User: A glutamate projects from a helix at the binding site of my target, a plasmid stabilization protein from the Parcubacteria group.

The target sequence is: MNKLDKFLYRLDKKTRTVIEKIITLIVLGDFSILDIKKLKGSKNMYRVRVGKIRVIFEQTKNSNKIKDISYRDDNTYS

My starting binder, a nanobody, is: QVQLVETGGGLVQPGGSLRLSCTASGFTISGYIMTWYRQAPGKQRELVAVIASSEIFENYTDSVRGRFTISRDNTKNMVYLQMNSLKPEDTAVYYCNVYSEDSWGQGTQVTVSS

Structure prediction before any mutation:
Amino acid sequence: MNKLDKFLYRLDKKTRTVIEKIITLIVLGDFSILDIKKLKGSKNMYRVRVGKIRVIFEQTKNSNKIKDISYRDDNTYS
Amino acid sequence: QVQLVETGGGLVQPGGSLRLSCTASGFTISGYIMTWYRQAPGKQRELVAVIASSEIFENYTDSVRGRFTISRDNTKNMVYLQMNSLKPEDTAVYYCNVYSEDSWGQGTQVTVSS
């Protein structure tokens, strides 16, 4: 089981359903409803935020590739 | 032994329909995002359709949207691709896979020709 599958397996059902929807959008370049930003210092890497979860993907010609999925830091405003 | 086997390809006239099947063995698909890809001669493999593990979300590349339908039957450990209104540009070898995997089976040939 690779890193993406391990992360998804550990999520509660409700969160997993939301994250998998986001993944189906990312991989086919359907960004209209996504909280998406290009990563600083990269040519083709992007970050999508979903609550406390951050998804990193590489934009490619034929399909986008999920590169990382993790919890982000929970910083209060400053 | 983990295996995905694609079947249902063939020769069909433009406007025709085919249903591809993907049978998984050695693991259960119920926890995985599943995909169909295709590769035409001289082209790179491209993602065609993707379906969430819960089957309530799916998405398609624009060239097949409205014509193709991905589905899954977790109890039979199978994934399907219903292809309607087929066009010559749909001619390719079609592959089923778990989204996160880079290993590929034999695929099934679809040829759309008059």

How do they meet?

Expert: That residue, target Glu20, faces the binder's CDR1 and CDR2 loops, while CDR3 reaches target Leu4, Val27 and Ile66. Numbering is sequential along each chain, not by an antibody scheme. All structures and binding effects here are computed estimates, untested by experiment.

User: Binder Ile33 rests against target Glu20 and Ile23, and binder Ser53 hydrogen-bonds to Glu20 through both backbone and side chain. Is Ile33 to Val with Ser53 to Asp worth synthesizing for tighter binding?

Expert: No, it is predicted to bind far worse, so the starting design remains the incumbent, the best so far. Val33 keeps both neighbors, but Asp53 retains only the backbone bond. Placing a carboxylate beside target Glu20 may be costly, though neither mutation is isolated.

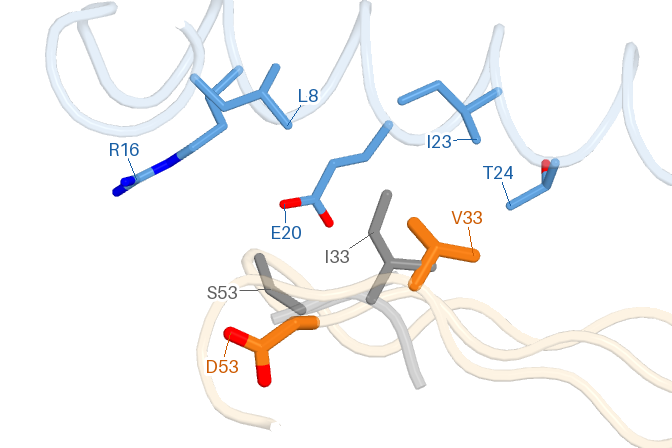
Ile33 to Val and Ser53 to Asp near target Glu20 and Ile23, with old side chains gray, new ones orange and target residues blue. Here and below, any dashes link polar atoms that lie close in one sampled model; the text goes by what most predictions agree on, which may be fewer bonds.

User: Binder Ala52 also touches target Glu20. Does Ala52 to Leu with Ser53 to Pro outperform the incumbent?

Expert: No, it is predicted to underperform badly, and no reliable pose emerges. Leucine may crowd the helix, and proline has neither a hydroxyl nor a backbone NH to donate a bond.

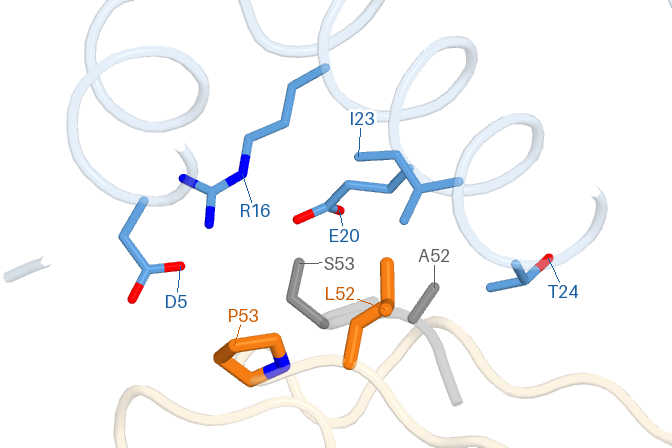
Ala52 to Leu and Ser53 to Pro near target Glu20 and Thr24.

User: Binder Asn59 contacts target Leu28 and Thr24, bonding to the latter's backbone, while binder Ser100 hydrogen-bonds to target Asn2 and Asp5. Does Asn59 to Arg with Ser100 to Lys bind more tightly or more loosely?

Expert: Much more loosely, by prediction. The modelled complex is too uncertain to show contacts. Either long, positive side chain might fit poorly where a short polar one sits.

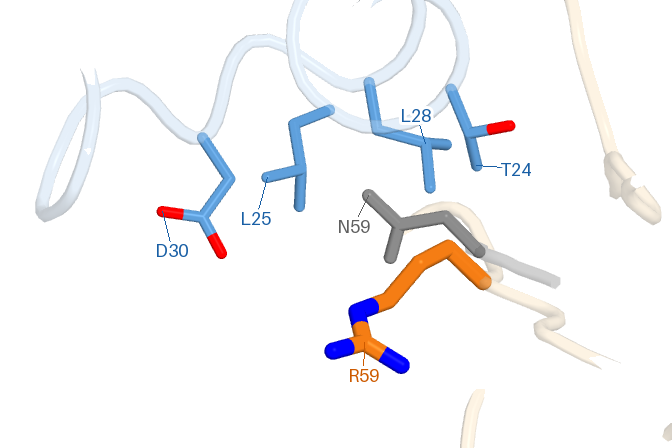
Asn59 to Arg near target Thr24 and Leu28.

User: Binder Gly31 bonds through its backbone to target Arg16. Binder Tyr99 lies against target Leu4, Val27 and Ile66 and bonds to the backbone of Asn64 and Ile66. Is Gly31 to Ile with Tyr99 to Asp predicted to strengthen or weaken binding?

Expert: It is predicted to weaken it greatly, leaving no dependable placement. A charge in that hydrophobic patch is a plausible cause, but both mutations could contribute.

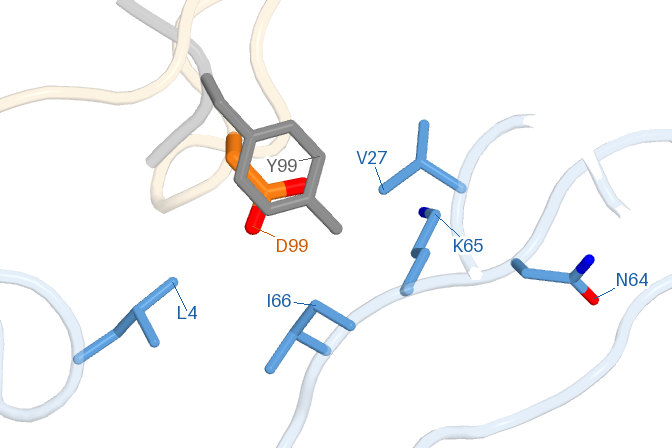
Tyr99 to Asp near target Leu4, Val27 and Ile66.

User: Would Gly31 to Ile alone, at that contact with target Arg16, disrupt binding?

Expert: Yes, predicted binding falls. Ile31 reaches target Met1 and Tyr9, but the Arg16 bond disappears and binder Asn59 leaves target Thr24, suggesting that the bulk shifts the binder. The loss is smaller than the pair's, which implicates Asp99 as well.

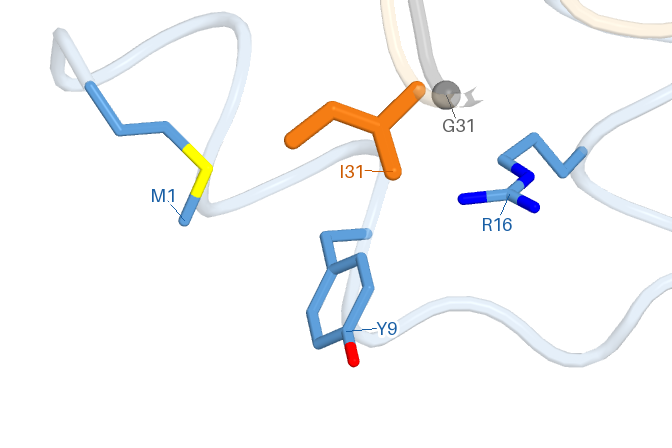
Gly31 to Ile near target Met1, Tyr9 and Arg16.

User: Is Tyr99 to Glu worth making, replacing the ring that lies against target Leu4, Val27 and Ile66?

Expert: No, it is expected to bind far worse. There is no trustworthy pose, but a carboxylate probably pays heavily for leaving water to sit among nonpolar side chains.

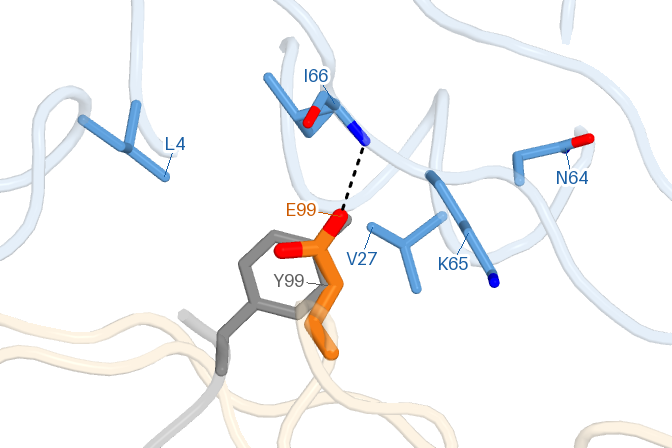
Tyr99 to Glu near target Leu4, Val27 and Ile66.

User: Does Ser100 to Gly, removing the hydroxyl that bonds to target Asn2 and Asp5, outperform the incumbent?

Expert: No, they are predicted to perform alike, and the incumbent stays. Gly100 only grazes target Asn2, so those hydrogen bonds seem to add little, perhaps because water replaces them easily.

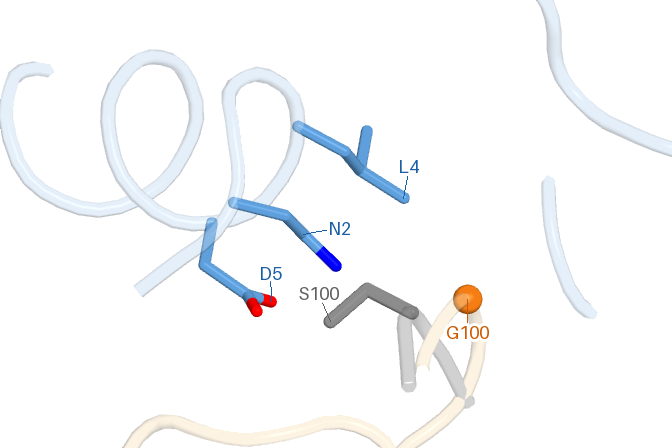
Ser100 to Gly near target Asn2 and Asp5.

User: Ser53 to Glu changes the residue bonded twice to target Glu20. Is binding tighter or looser?

Expert: Far looser, in the prediction. Only the backbone bond survives, and repulsion between the two glutamates may add to the cost of losing the hydroxyl.

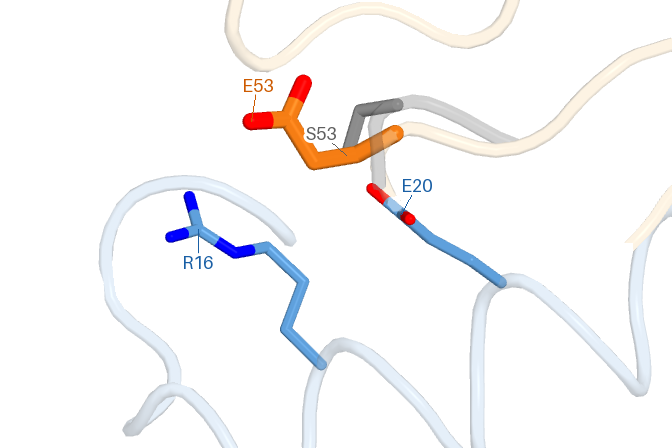
Ser53 to Glu near target Arg16 and Glu20.

User: Does Ser53 to Gln, a neutral replacement at that same contact, strengthen or weaken binding?

Expert: It is predicted to weaken it sharply. Gln53 touches target Glu20 without either hydrogen bond, and binder Gly31 loses target Arg16. Charge alone therefore cannot explain this position; the common factor appears to be the loss of a small, well-placed donor.

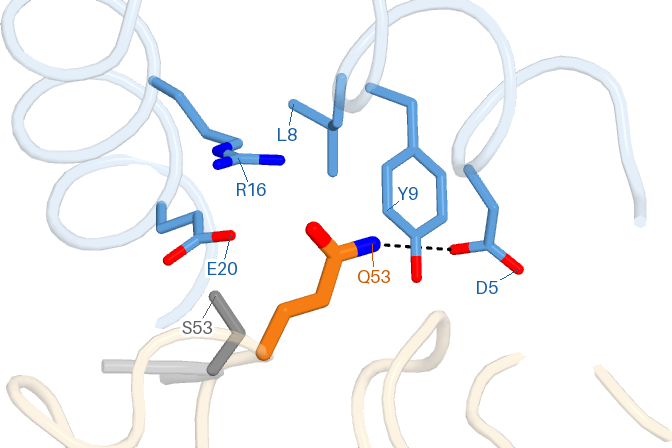
Ser53 to Gln near target Arg16 and Glu20.

User: Binder Tyr32 leans on target Asp5, one of binder Ser100's bonding partners. Would Tyr32 to Thr with Ser100 to Gly disrupt binding?

Expert: Yes, modelled binding is weaker, despite new bonds from binder Tyr99 and Glu101 to target Asn2. Thr32 merely brushes target Arg16, as Gly100 does Asn2. Since Gly100 alone is neutral, the missing ring is the likelier cause.

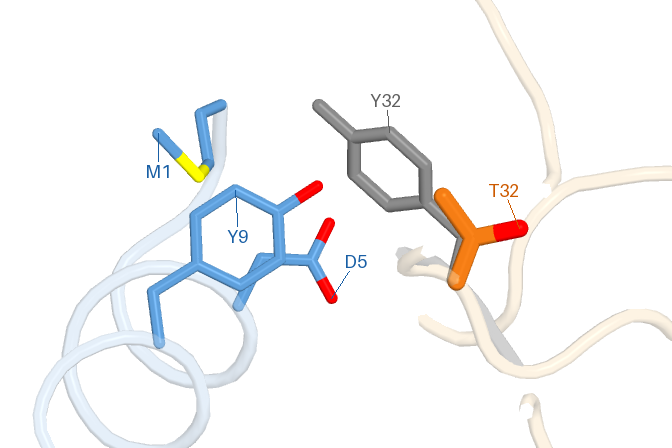
Tyr32 to Thr near target Met1, Asp5 and Tyr9.

User: Binder Ser54 hardly reaches target Glu20, while binder Ser100 bonds to target Asn2 and Asp5. Is Ser54 to Asp with Ser100 to Gln worth synthesizing?

Expert: Yes, likely so: predicted binding improves, and this candidate becomes the incumbent. Asp54 hydrogen-bonds to target Thr17, while Gln100 rests on target Ile66 and bonds to its backbone. Either new attachment could supply the gain.

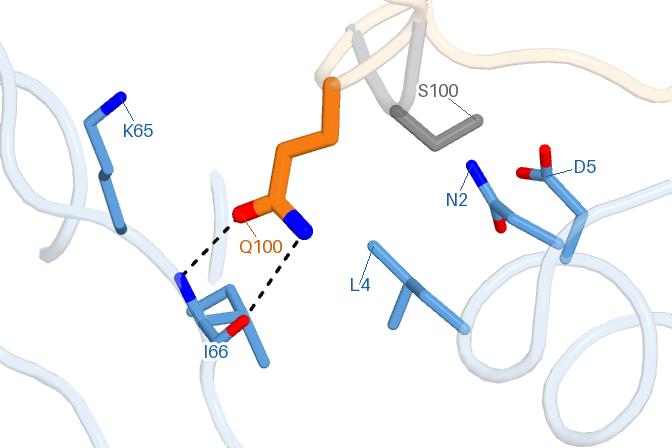
Ser100 to Gln near target Asn2, Asp5 and Ile66.

User: Binder Ala52 now only skims target Glu20 and Thr24. Does Ala52 to Ile outperform the new incumbent?

Expert: No, it is predicted to fall far behind. Ile52 presses on target Glu20, but binder Asn59 loses its hold on target Thr24. The branched side chain probably wedges CDR2 away from the helix.

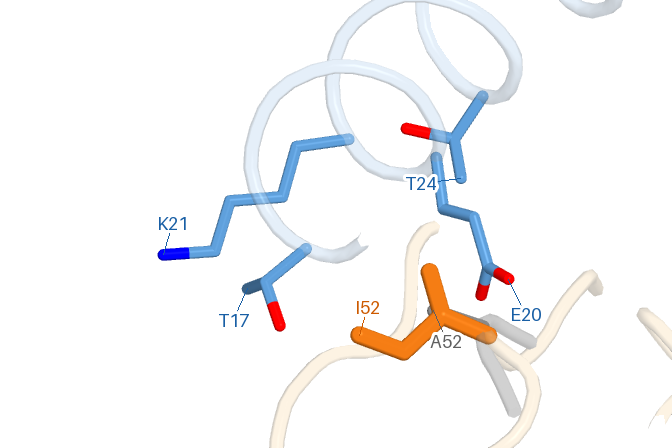
Ala52 to Ile near target Glu20 and Thr24.

User: Does reverting Gln100 to Ser, at the contact with target Ile66, tighten or loosen binding?

Expert: Neither; it is predicted to bind about as well, and Gln100 stays. Ser100 bonds to target Asn2 instead. This candidate differs from the start only by Asp54, pointing to that mutation as the main source of the pair's gain.

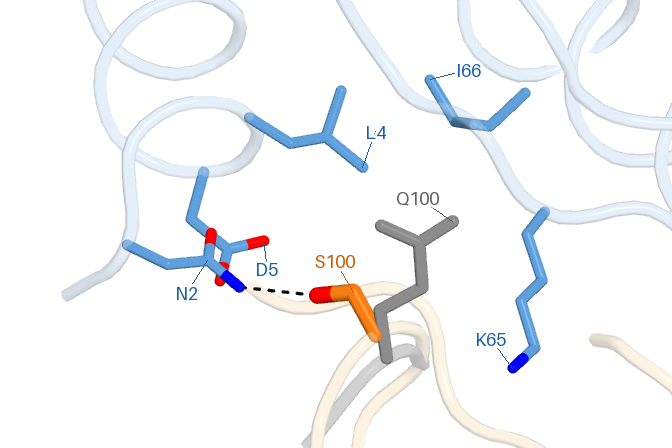
Gln100 to Ser near target Asn2 and Ile66.

User: Binder Phe57 lies along target Lys21, and binder Gln100 holds target Ile66. Does Phe57 to His with Gln100 to Arg strengthen or weaken binding?

Expert: It is predicted to weaken it greatly. His57 still meets target Lys21, and Arg100 keeps the backbone bond while touching target Leu4, but binder Asp54 loses target Thr17. These modest changes do not explain so large a drop.

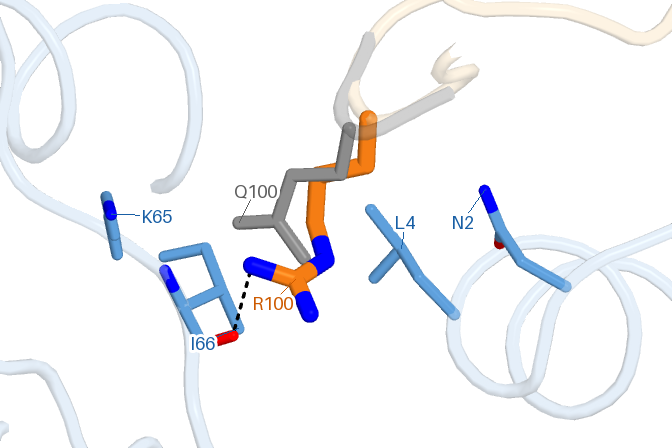
Gln100 to Arg near target Leu4, Lys65 and Ile66.

User: Binder Tyr99 now touches target Ile23 as well as Leu4, Val27 and Ile66. Would Tyr99 to His disrupt binding?

Expert: Yes, severely, according to the prediction. His99 keeps only target Val27 and Ile66 and makes neither of tyrosine's bonds to the target backbone. Its smaller, more polar ring probably suits this greasy patch poorly.

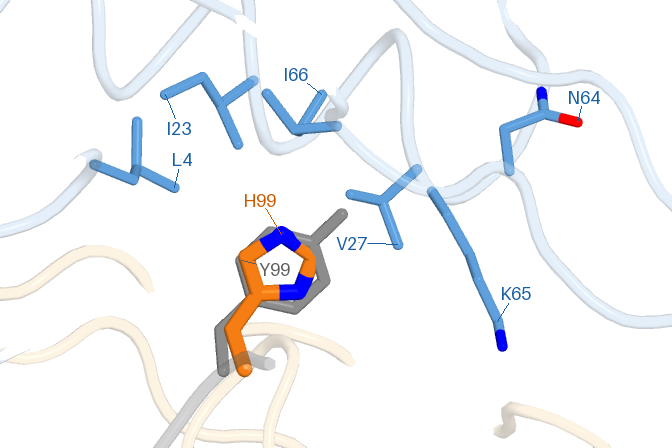
Tyr99 to His near target Ile23, Val27 and Ile66.

User: Is Tyr99 to Leu, in that same patch, worth synthesizing?

Expert: Yes, it is predicted to bind better and becomes the incumbent. Leu99 contacts just target Val27, with no hydrogen bonds, so the contacts alone do not account for the gain. Given the results for Asp, Glu and His, the position seems to reward nonpolar character, and tyrosine's bonds may not repay the burial of its hydroxyl.

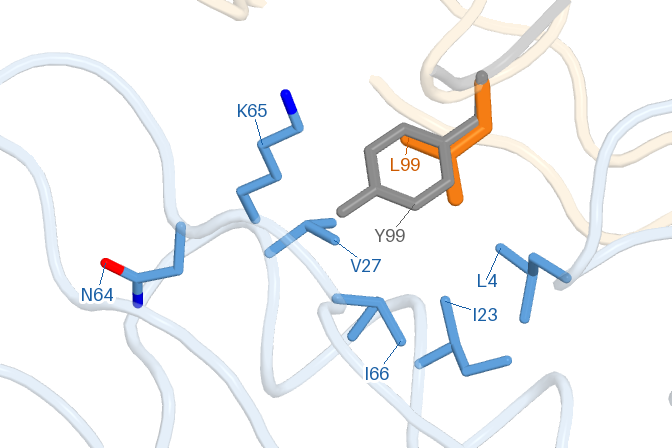
Tyr99 to Leu near target Leu4, Val27 and Ile66.

User: Binder Asp54 bonds to target Thr17 but sits near the like charge of target Glu20. Does Asp54 to Glu outperform the incumbent?

Expert: No, their predicted binding is similar, so Asp54 stays. Glu54 makes only glancing contact with target Lys13. Losing the bond may be offset by escaping the repulsion.

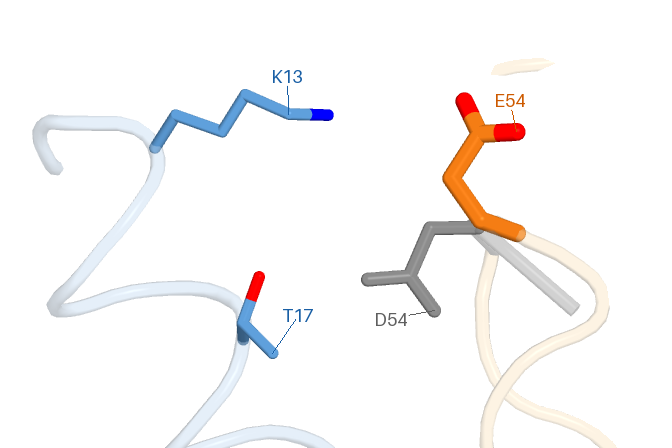
Asp54 to Glu near target Lys13 and Thr17.

User: Does Asp54 to Asn, removing the charge beside target Thr17 and Glu20, bind more tightly or more loosely?

Expert: Neither; computed binding is about the same, and the incumbent stands. Asn54 lightly touches both residues, perhaps making the same trade. A negative charge appears unnecessary here.

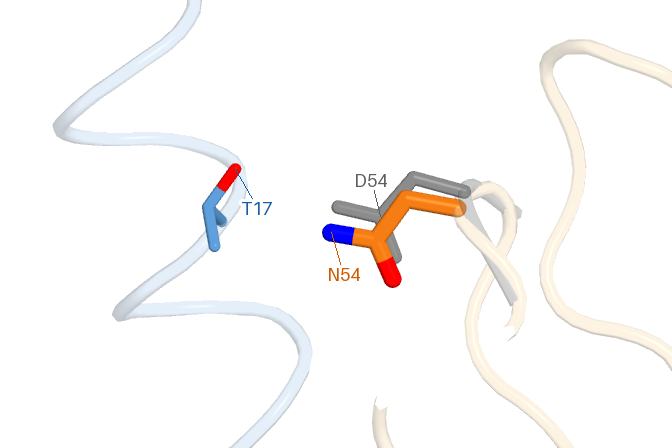
Asp54 to Asn near target Thr17.

User: Binder Asp54 bonds to target Thr17, while binder Gln100 contacts target Lys65 and Ile66 and bonds to the latter's backbone. Does Asp54 to Ser with Gln100 to Leu strengthen or weaken binding?

Expert: It is predicted to weaken it. Ser54 scarcely meets target Glu20, and Leu100 lies against target Leu4 and Ile66, its backbone bonding to Asn2. Giving up both side-chain hydrogen bonds may explain the loss, though the two effects cannot be separated.

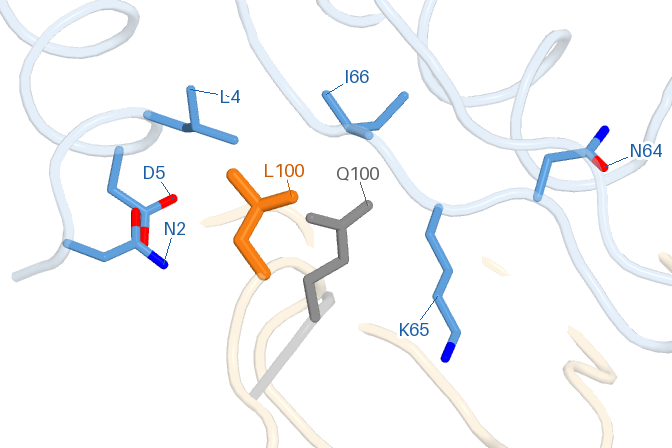
Gln100 to Leu near target Asn2, Leu4 and Ile66.

User: Which design comes out best overall?

Expert: The one carrying Ser54 to Asp, Tyr99 to Leu and Ser100 to Gln. It is predicted to bind better than the start, with a confidently modelled interface.

Its sequence is: QVQLVETGGGLVQPGGSLRLSCTASGFTISGYIMTWYRQAPGKQRELVAVIASDEIFENYTDSVRGRFTISRDNTKNMVYLQMNSLKPEDTAVYYCNVLQEDSWGQGTQVTVSS

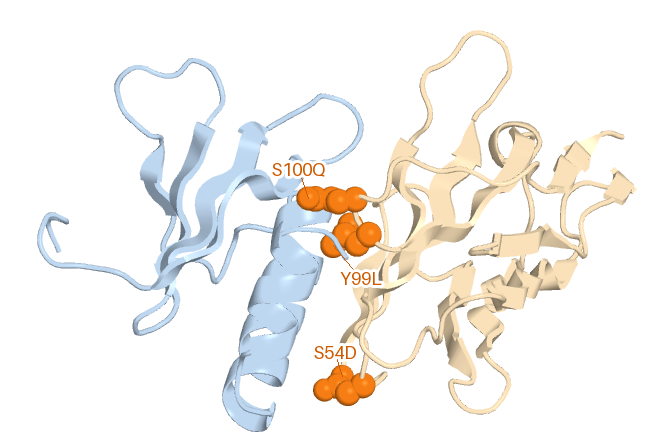
The whole final complex, with the target pale blue, the binder pale orange and side chains that differ from the start as orange spheres.

User: What does this target want from a binder?

Expert: Around target Glu20, the predictions favor a close fit of small binder residues: serine at 53 to bond through backbone and hydroxyl, and alanine at 52. At target Val27, they favor a hydrophobic side chain at binder position 99, with leucine ahead of tyrosine.

They also favor keeping binder Gly31 and probably Tyr32. At binder position 54, Asp, Glu and Asn do similarly well, and Asp seems preferable to Ser, while position 100 accepts Gln, Ser or Gly in the backgrounds tried. Binder Ile33, Phe57 and Asn59 line the helix but change only in pairs, so their individual needs are uncertain. The framework contacts, including binder Leu47 against target Val27 and Leu28, are unexplored.

The predictions argue against added bulk at binder positions 31 and 52, replacing the hydroxyl at 53, and placing an acid or histidine at 99.